Design review of a nanobody against a phage ABA sandwich domain-containing protein

The starting design was a nanobody (VHH) of 119 residues that found no well-defined seat on its target, a phage ABA sandwich domain-containing protein from bacteria. Every structure and binding outcome described here was computed, and none was measured.

The target sequence, which may be one domain of the protein: MSESAIEILEEQLKALLGDSVPDQAVYNINAAMELAGMLEAEGFTFQLKDMCPKSMTETNWRATFLKEDAAFSAENPQSSVAVCMAAVEALRNGS

The starting nanobody: QVQLQESGGGLVQAGGSLRLSCAASGSTSNIKLYGWYRQAPGKLRELVAAITSSGKTHYADSVKGRFTISRDNAKNTVYLQMNSLKAEDTAVYYCNAISRSGSRISDYWGQGTQVTVSS

Predicted complex (target, then binder):
Amino acid sequence: MSESAIEILEEQLKALLGDSVPDQAVYNINAAMELAGMLEAEGFTFQLKDMCPKSMTETNWRATFLKEDAAFSAENPQSSVAVCMAAVEALRNGS
Amino acid sequence: QVQLQESGGGLVQAGGSLRLSCAASGSTSNIKLYGWYRQAPGKLRELVAAITSSGKTHYADSVKGRFTISRDNAKNTVYLQMNSLKAEDTAVYYCNAISRSGSRISDYWGQGTQVTVSS
């Protein structure tokens, strides 16, 4: 993902959550997990799956937020980015 | 409430240019992010460009260097200048606005404007 795409992901999170966005959530998996916890408090169930568990050279993560009968997922080589992308979709479409 | 109205779509030859407009009306002071999305038949809606309330811009890789997003705060209007158009740019283009007032989030969409690029 390009630097521009990461910057807009941060701006989307700020637009949706304001000052509540965990600092560095796009870059840091621990901060992204705090973000996931915020969505769980809003009624979502969170899942994070390693899509390449046996690969030594490929990385891909799928983050999913589930609420009622809808699922909001995103995939990225970086787990924190996958979580943030899925969270944006969940907040825009699942709230 | 916010209403978004797109305009400027149409038929254009490959290599040509179009300028899309998105006029926002209603309670626009709380808008934090404007976006242009597009959706081609049988495909998912994808982000094309976005602009923040502070004026920072973002573009999809497929349109960088060809498209420019801008805004006119006095007119509450967001623009998408599309240059060097390709057949793969054919889609319905949607304006989006994310508004936040306190903890209340609102996500607004226009009805869309068709862009068709002929080869």

Residues are numbered sequentially along each chain, without an antibody numbering scheme, and CDR1, CDR2 and CDR3 are the nanobody's three variable loops. Each variant was made from the best design so far, the incumbent, and compared with it.

The first variant put valine in place of Ile31 in the binder's CDR1, a residue with no assignable partner in the uncertain starting complex. The resulting complex was predicted to be looser than the incumbent's. Valine keeps isoleucine's branched shape with one carbon fewer, but the binder's placement remained unclear, so no contact explained the loss.

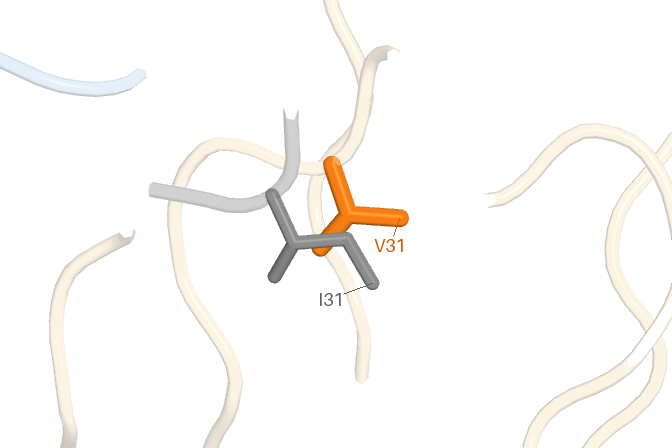
Valine in place of binder Ile31, with the old side chain gray and the new one orange; target residues, blue in these close-ups, are too distant to be drawn here. These views use one predicted model apiece and draw its polar contacts as dashes; the text counts only contacts that most of the models share.

Next came glutamate in place of Asn96, at the base of the binder's CDR3, where the asparagine's contacts were likewise unknown. Predicted binding went down. No reliable arrangement emerged, though a longer, negatively charged side chain may have been hard to accommodate where the loop leaves the framework.

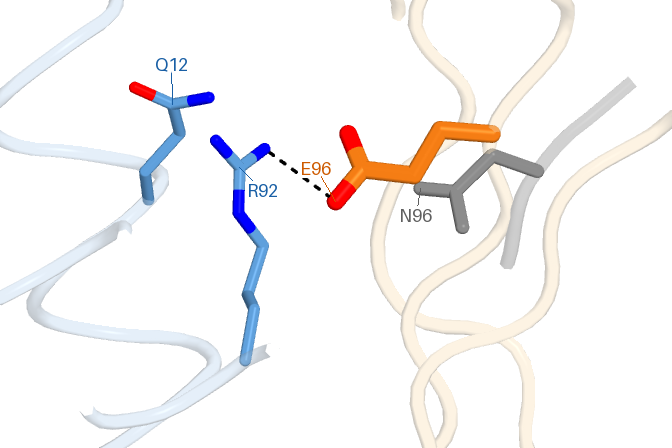
Glutamate in place of binder Asn96, with target Gln12 and Arg92.

Toward the other end of CDR3, alanine went in place of Asp107, which had no established target partner. Carrying it, the nanobody was predicted to be a weaker binder than the incumbent. Its position stayed unresolved, leaving only the possibility that the deleted carboxylate had been useful.

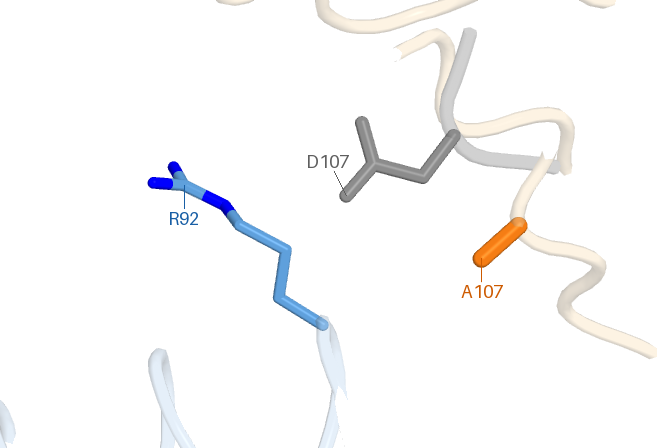
Alanine in place of binder Asp107, with target Arg92.

Lysine in place of Arg100 changed the middle of CDR3, where the arginine could not be tied to any target residue. With lysine introduced, computed affinity fell. The complex was still poorly defined. Since both residues are positive, arginine's reach or its flat, hydrogen-bonding guanidinium group may have mattered beyond charge alone.

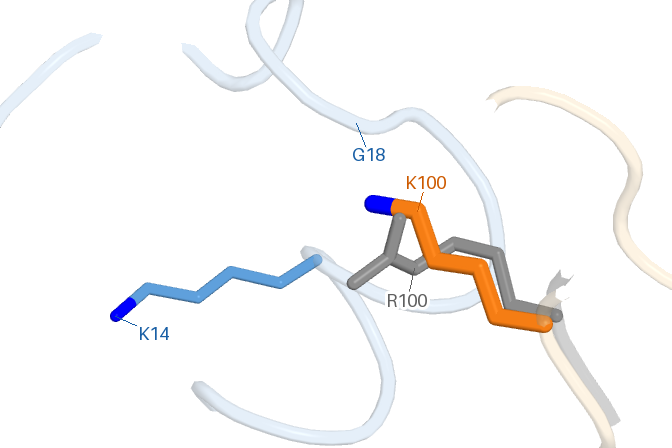
Lysine in place of binder Arg100, with target Lys14 and Gly18 and the old binder laid onto the new pose.

In the binder's CDR2, isoleucine was tried in place of Thr52, whose target neighbours were undetermined. The modelled complex was looser than the incumbent's and again lacked a dependable geometry. Isoleucine branches as threonine does, but it is larger and has no hydroxyl, and either difference could have been costly.

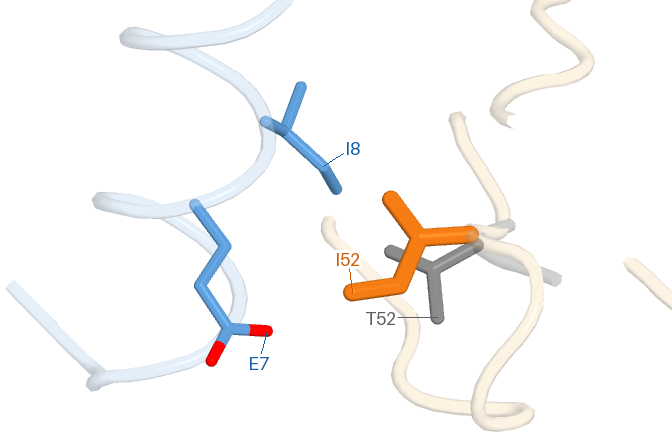
Isoleucine in place of binder Thr52, with target Glu7 and Ile8 and the old binder superimposed on the new pose.

The same threonine was changed again, with histidine in place of Thr52. Binding was predicted to go down, and the imidazole ring acquired no trustworthy contacts. With both an aliphatic and a polar aromatic replacement disfavored, a preference for a small side chain seemed plausible.

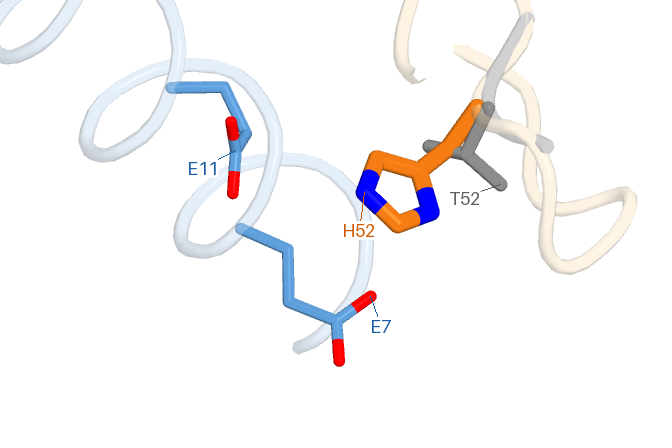
Histidine in place of binder Thr52, with target Glu7 and Glu11 and the old binder overlaid on the new pose.

Glycine in place of Leu33 removed a CDR1 side chain whose role against the target was undefined. This nanobody was expected to bind more weakly than the incumbent. It did not settle on a site, but glycine gives up hydrophobic surface and frees the backbone, and either might have hurt.

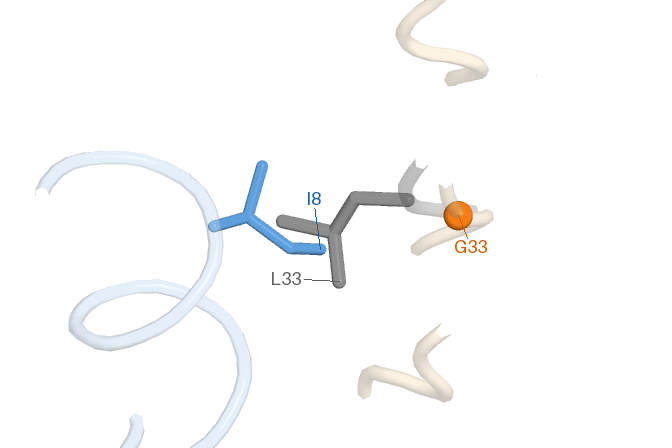
Glycine in place of binder Leu33, with target Ile8 and the old binder laid onto the new pose.

Isoleucine in place of Asp107 exchanged the CDR3 acid, still without a known partner, for a branched hydrocarbon. Predicted affinity fell. No firm contacts could be read, but extra hydrophobic bulk apparently did not make up for the missing carboxylate.

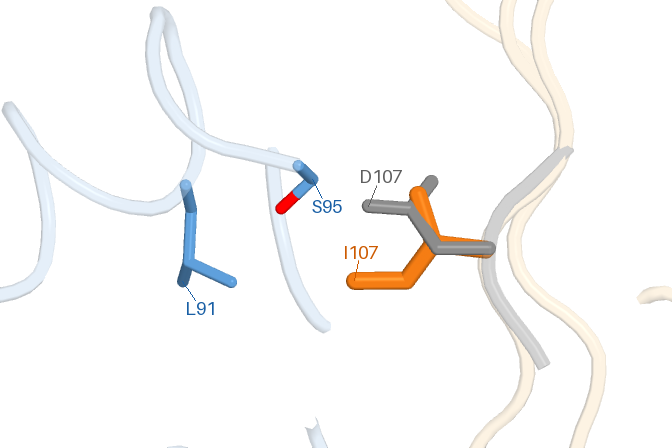
Isoleucine in place of binder Asp107, with target Leu91 and Ser95 and the old binder superimposed on the new pose.

Phenylalanine in place of Ile98 brought an aromatic ring to a CDR3 position with no assigned contacts. The complex was computed to be looser than the incumbent's. Its arrangement was doubtful, so a poor fit of the broad, flat ring was only a possible explanation.

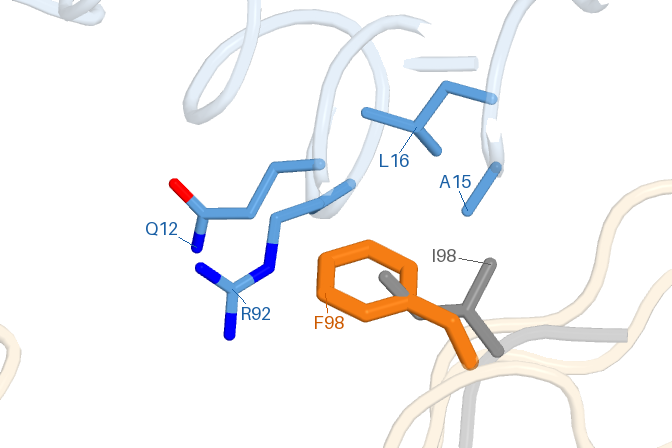
Phenylalanine in place of binder Ile98, with target Gln12, Ala15, Leu16 and Arg92.

Phenylalanine was then tried in place of the binder's Asp107, whose surroundings remained uncertain. Modelled binding went down, with no clear interface appearing. Small, branched and aromatic nonpolar residues had now all lost here, which pointed more toward aspartate's polarity or charge than toward size.

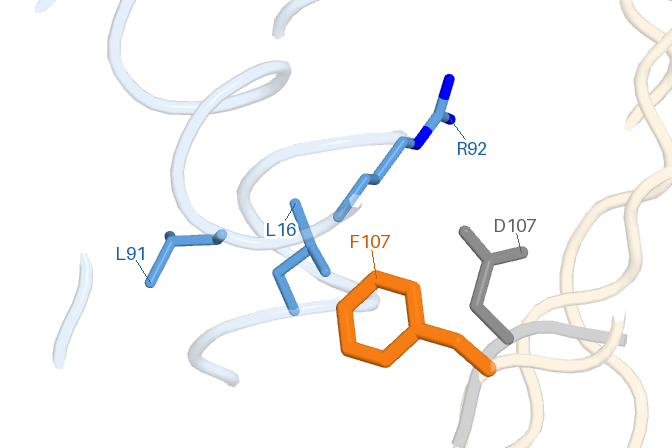
Phenylalanine in place of binder Asp107, with target Leu16, Leu91 and Arg92.

Threonine in place of Asp107 replaced that same acid with a neutral, polar side chain of similar size. Carrying it, the nanobody was predicted to be weaker than the incumbent. Contacts again gave no explanation, but the failure of a hydroxyl to stand in suggested that the negative charge itself mattered.

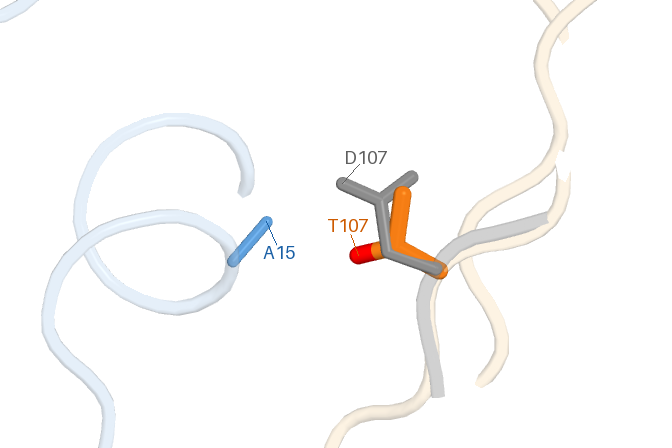
Threonine in place of binder Asp107, with target Ala15 and the old binder overlaid on the new pose.

Back in CDR1, tyrosine went in place of Leu33, for which no target partner had been identified. With this substitution, computed affinity fell. The binder's orientation stayed ambiguous, although losses on both removing and enlarging the side chain hinted that leucine's intermediate size suited the position.

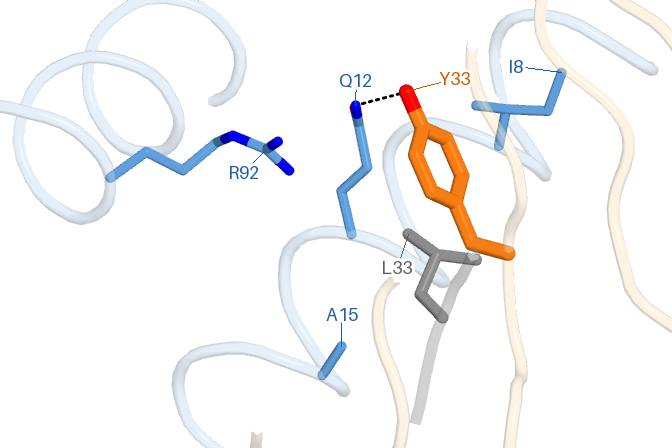
Tyrosine in place of binder Leu33, with target Ile8, Gln12, Ala15 and Arg92.

Tryptophan in place of Ile98 put the largest aromatic side chain at a CDR3 site whose contacts were still unresolved. The predicted complex was looser than the incumbent's and had no convincing geometry. Together with phenylalanine, this suggested a limited tolerance for rings here.

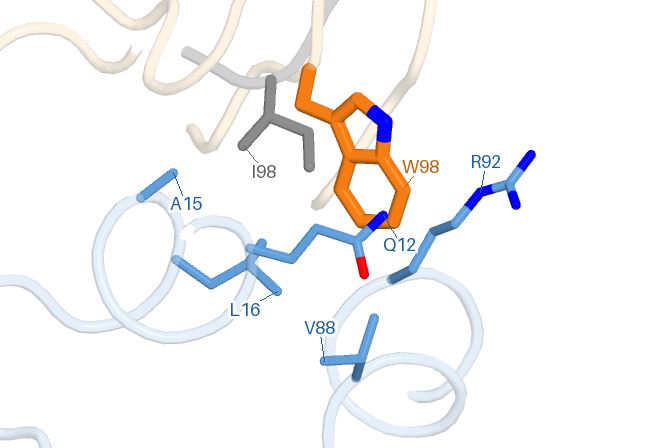
Tryptophan in place of binder Ile98, with target Gln12, Ala15, Leu16, Val88 and Arg92.

Aspartate in place of Arg100 shortened the CDR3 side chain, whose partners were unknown, and reversed its charge. Binding was computed to go down. The variant could not be placed reliably, but this loss and the one with lysine both fitted a preference for arginine's length and guanidinium group.

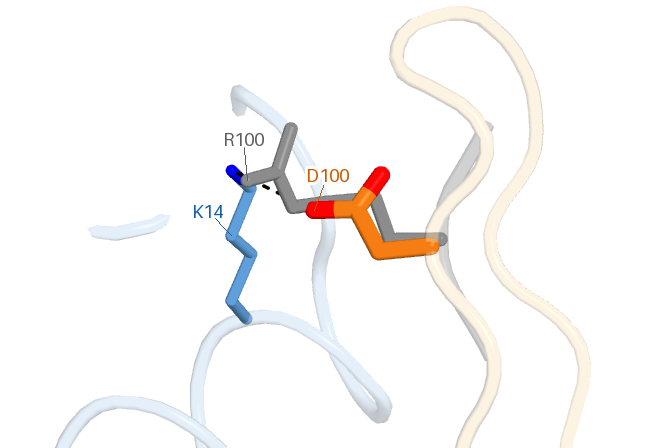
Aspartate in place of binder Arg100, with target Lys14 and the old binder laid onto the new pose.

Valine in place of Ile98 trimmed one carbon from the CDR3 isoleucine, still of uncertain role. The nanobody bearing it was expected to be a weaker binder than the incumbent. No secure contacts appeared, but smaller and larger residues had now both lost, as though this position needed a close match in shape.

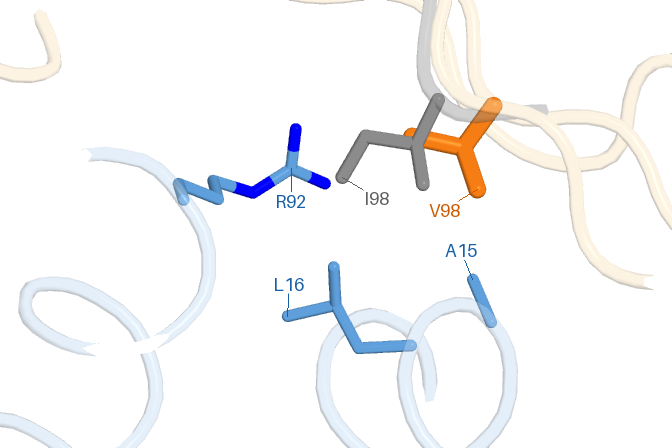
Valine in place of binder Ile98, with target Ala15, Leu16 and Arg92.

Arginine in place of Leu33 set a long, positive side chain in CDR1, where the leucine had no defined contacts. Modelled affinity fell, and the binding site remained in doubt. Like glycine and tyrosine, arginine may have been a poor substitute for a compact hydrophobic residue. The starting design was still the incumbent.

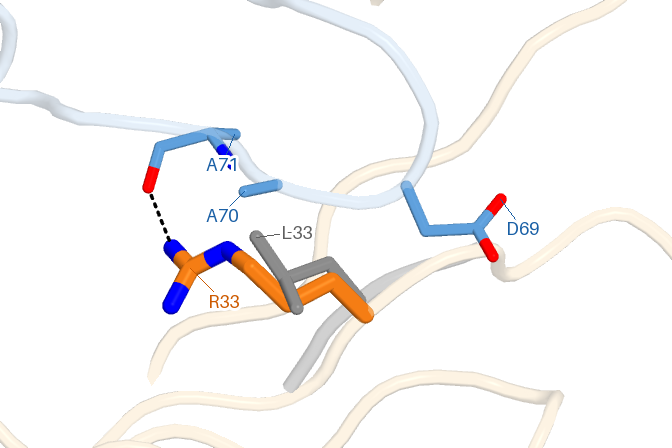
Arginine in place of binder Leu33, with target Asp69, Ala70 and Ala71 and the old binder superimposed on the new pose.

Glycine in place of Ser106 removed a small polar side chain from CDR3, one with no identifiable target partner. The complex was predicted to be far tighter than the incumbent's, and the substitution was carried forward. The nanobody now had a defined position, yet Gly106 itself made no consistent contact with the target, so direct contact did not explain the gain. Glycine allows backbone angles that are unfavorable for serine, and it may have let CDR3 adopt a shape that presented neighbouring side chains to the target. Removing the serine might also have relieved crowding.

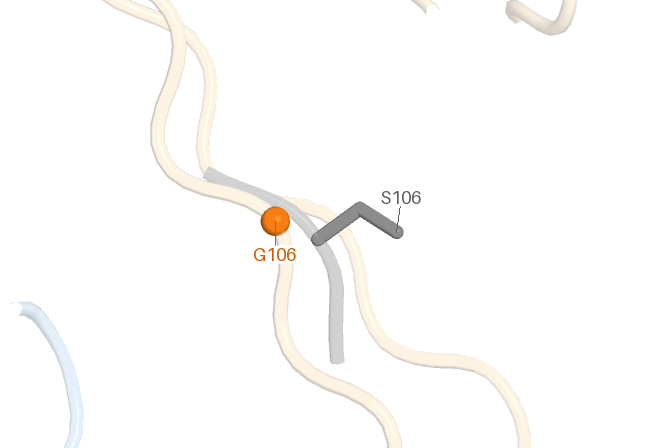
Glycine in place of binder Ser106, with no target residue near enough to be drawn.

On the Gly106 incumbent, arginine was put in place of Tyr59, a CDR2 residue that only grazed target Ser4 and Ile8. Predicted binding went down, and the tyrosine was kept. The arginine brushed the same residues just as lightly, while binder Leu33 gained packing against target Glu11. These contacts did not account for the loss. Arginine formed no salt bridge despite the glutamates on that target helix, and the tyrosine ring may have been more useful in supporting the nanobody's own structure.

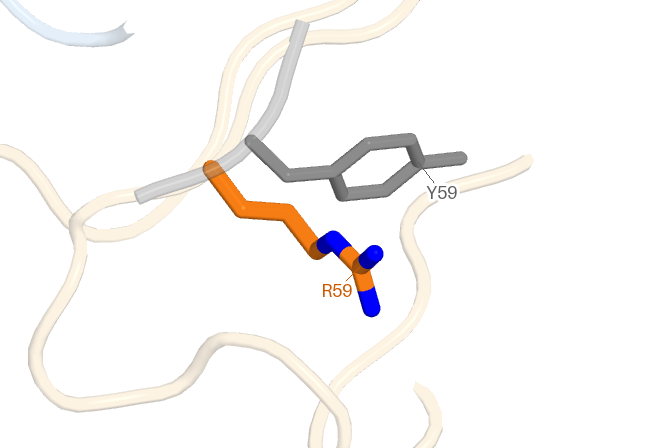
Arginine in place of binder Tyr59, with no target residue close enough to be drawn.

Leucine in place of His58, also made on the Gly106 incumbent, changed a CDR2 residue that rested against target Ile8 and Glu11. Carrying it, the nanobody was predicted to be a stronger binder, and it became the incumbent. Leu58 lay against target Glu7 and Glu11, and binder Lys56 gained a salt bridge to target Glu7. A hydrophobic residue can suit such an acidic patch because each glutamate has a short hydrocarbon stem beneath its charged tip. Leucine probably fitted against those stems and may have helped position Glu7 for the lysine.

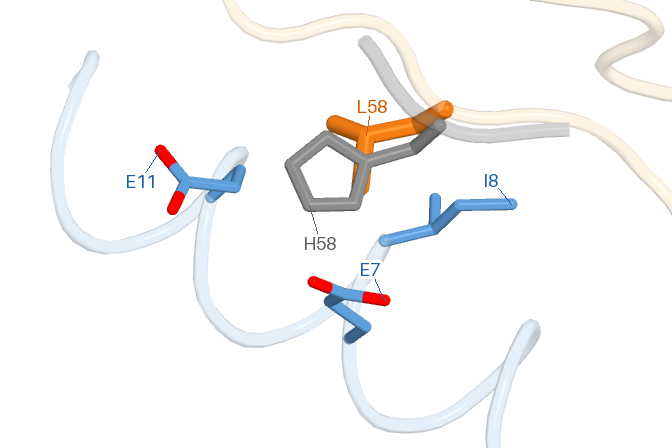
Leucine in place of binder His58, with target Glu7, Ile8 and Glu11.

The best design overall combined glycine in place of Ser106 with leucine in place of His58. It was predicted to bind far better than the starting design, through a confidently modelled interface.

Its sequence: QVQLQESGGGLVQAGGSLRLSCAASGSTSNIKLYGWYRQAPGKLRELVAAITSSGKTLYADSVKGRFTISRDNAKNTVYLQMNSLKAEDTAVYYCNAISRSGSRIGDYWGQGTQVTVSS

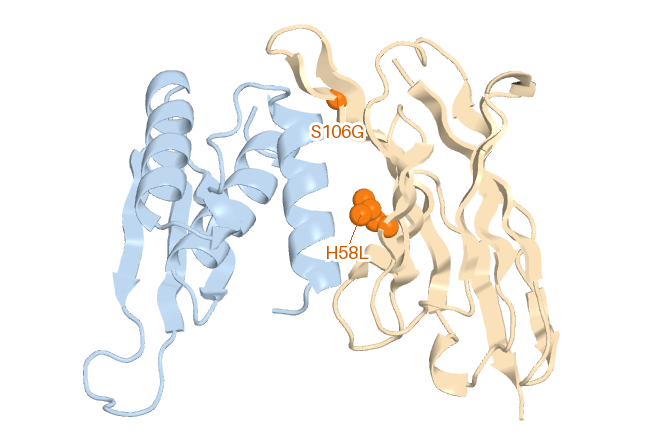
The whole final complex, with the target pale blue, the binder pale orange and the changes from the start, Leu58 and Gly106, as orange spheres.

The predictions favored a binder that covered a mostly helical site with hydrophobic side chains and met the charged residues around it with opposite charges. Binder Leu33 lay against target Gln12 and Ala15, and binder Ile98 against target Leu16 and Arg92. Binder Lys32 added packing at target Ala15, as did binder Ile105 at target Leu16. Binder Arg100 stretched over target Leu16 and Leu17 and hydrogen-bonded to the backbone of Ala15.

Target Arg92 was a focus of polar contacts, with a salt bridge to binder Asp107 and hydrogen bonds to binder Asn96 and Tyr37. Target Glu7 and Glu11 both formed salt bridges with binder Lys56 and touched binder Leu58, while binder Thr52 sat against Glu11. The nanobody's framework contributed too: its Tyr37 also hydrogen-bonded to target Gln12, its Leu47 covered target Ile8, and its Asp61 hydrogen-bonded to target Ser2 and Ser4, though none of these was varied.

On the binder, then, the predictions favored glycine at 106, leucine at 58 near a positive residue at 56, medium aliphatic side chains at 33 and 98, threonine at 52, asparagine at 96, arginine at 100 and aspartate at 107. They disfavored neutralizing 107, adding an acid at 96, enlarging 52, shortening 31 or 100, changing the size of 33 or 98, and putting arginine at 59. Except at 59, those losses arose before the binder had a defined position and were not retested with Gly106, so they mostly agreed with the final interface without establishing why each residue was preferred.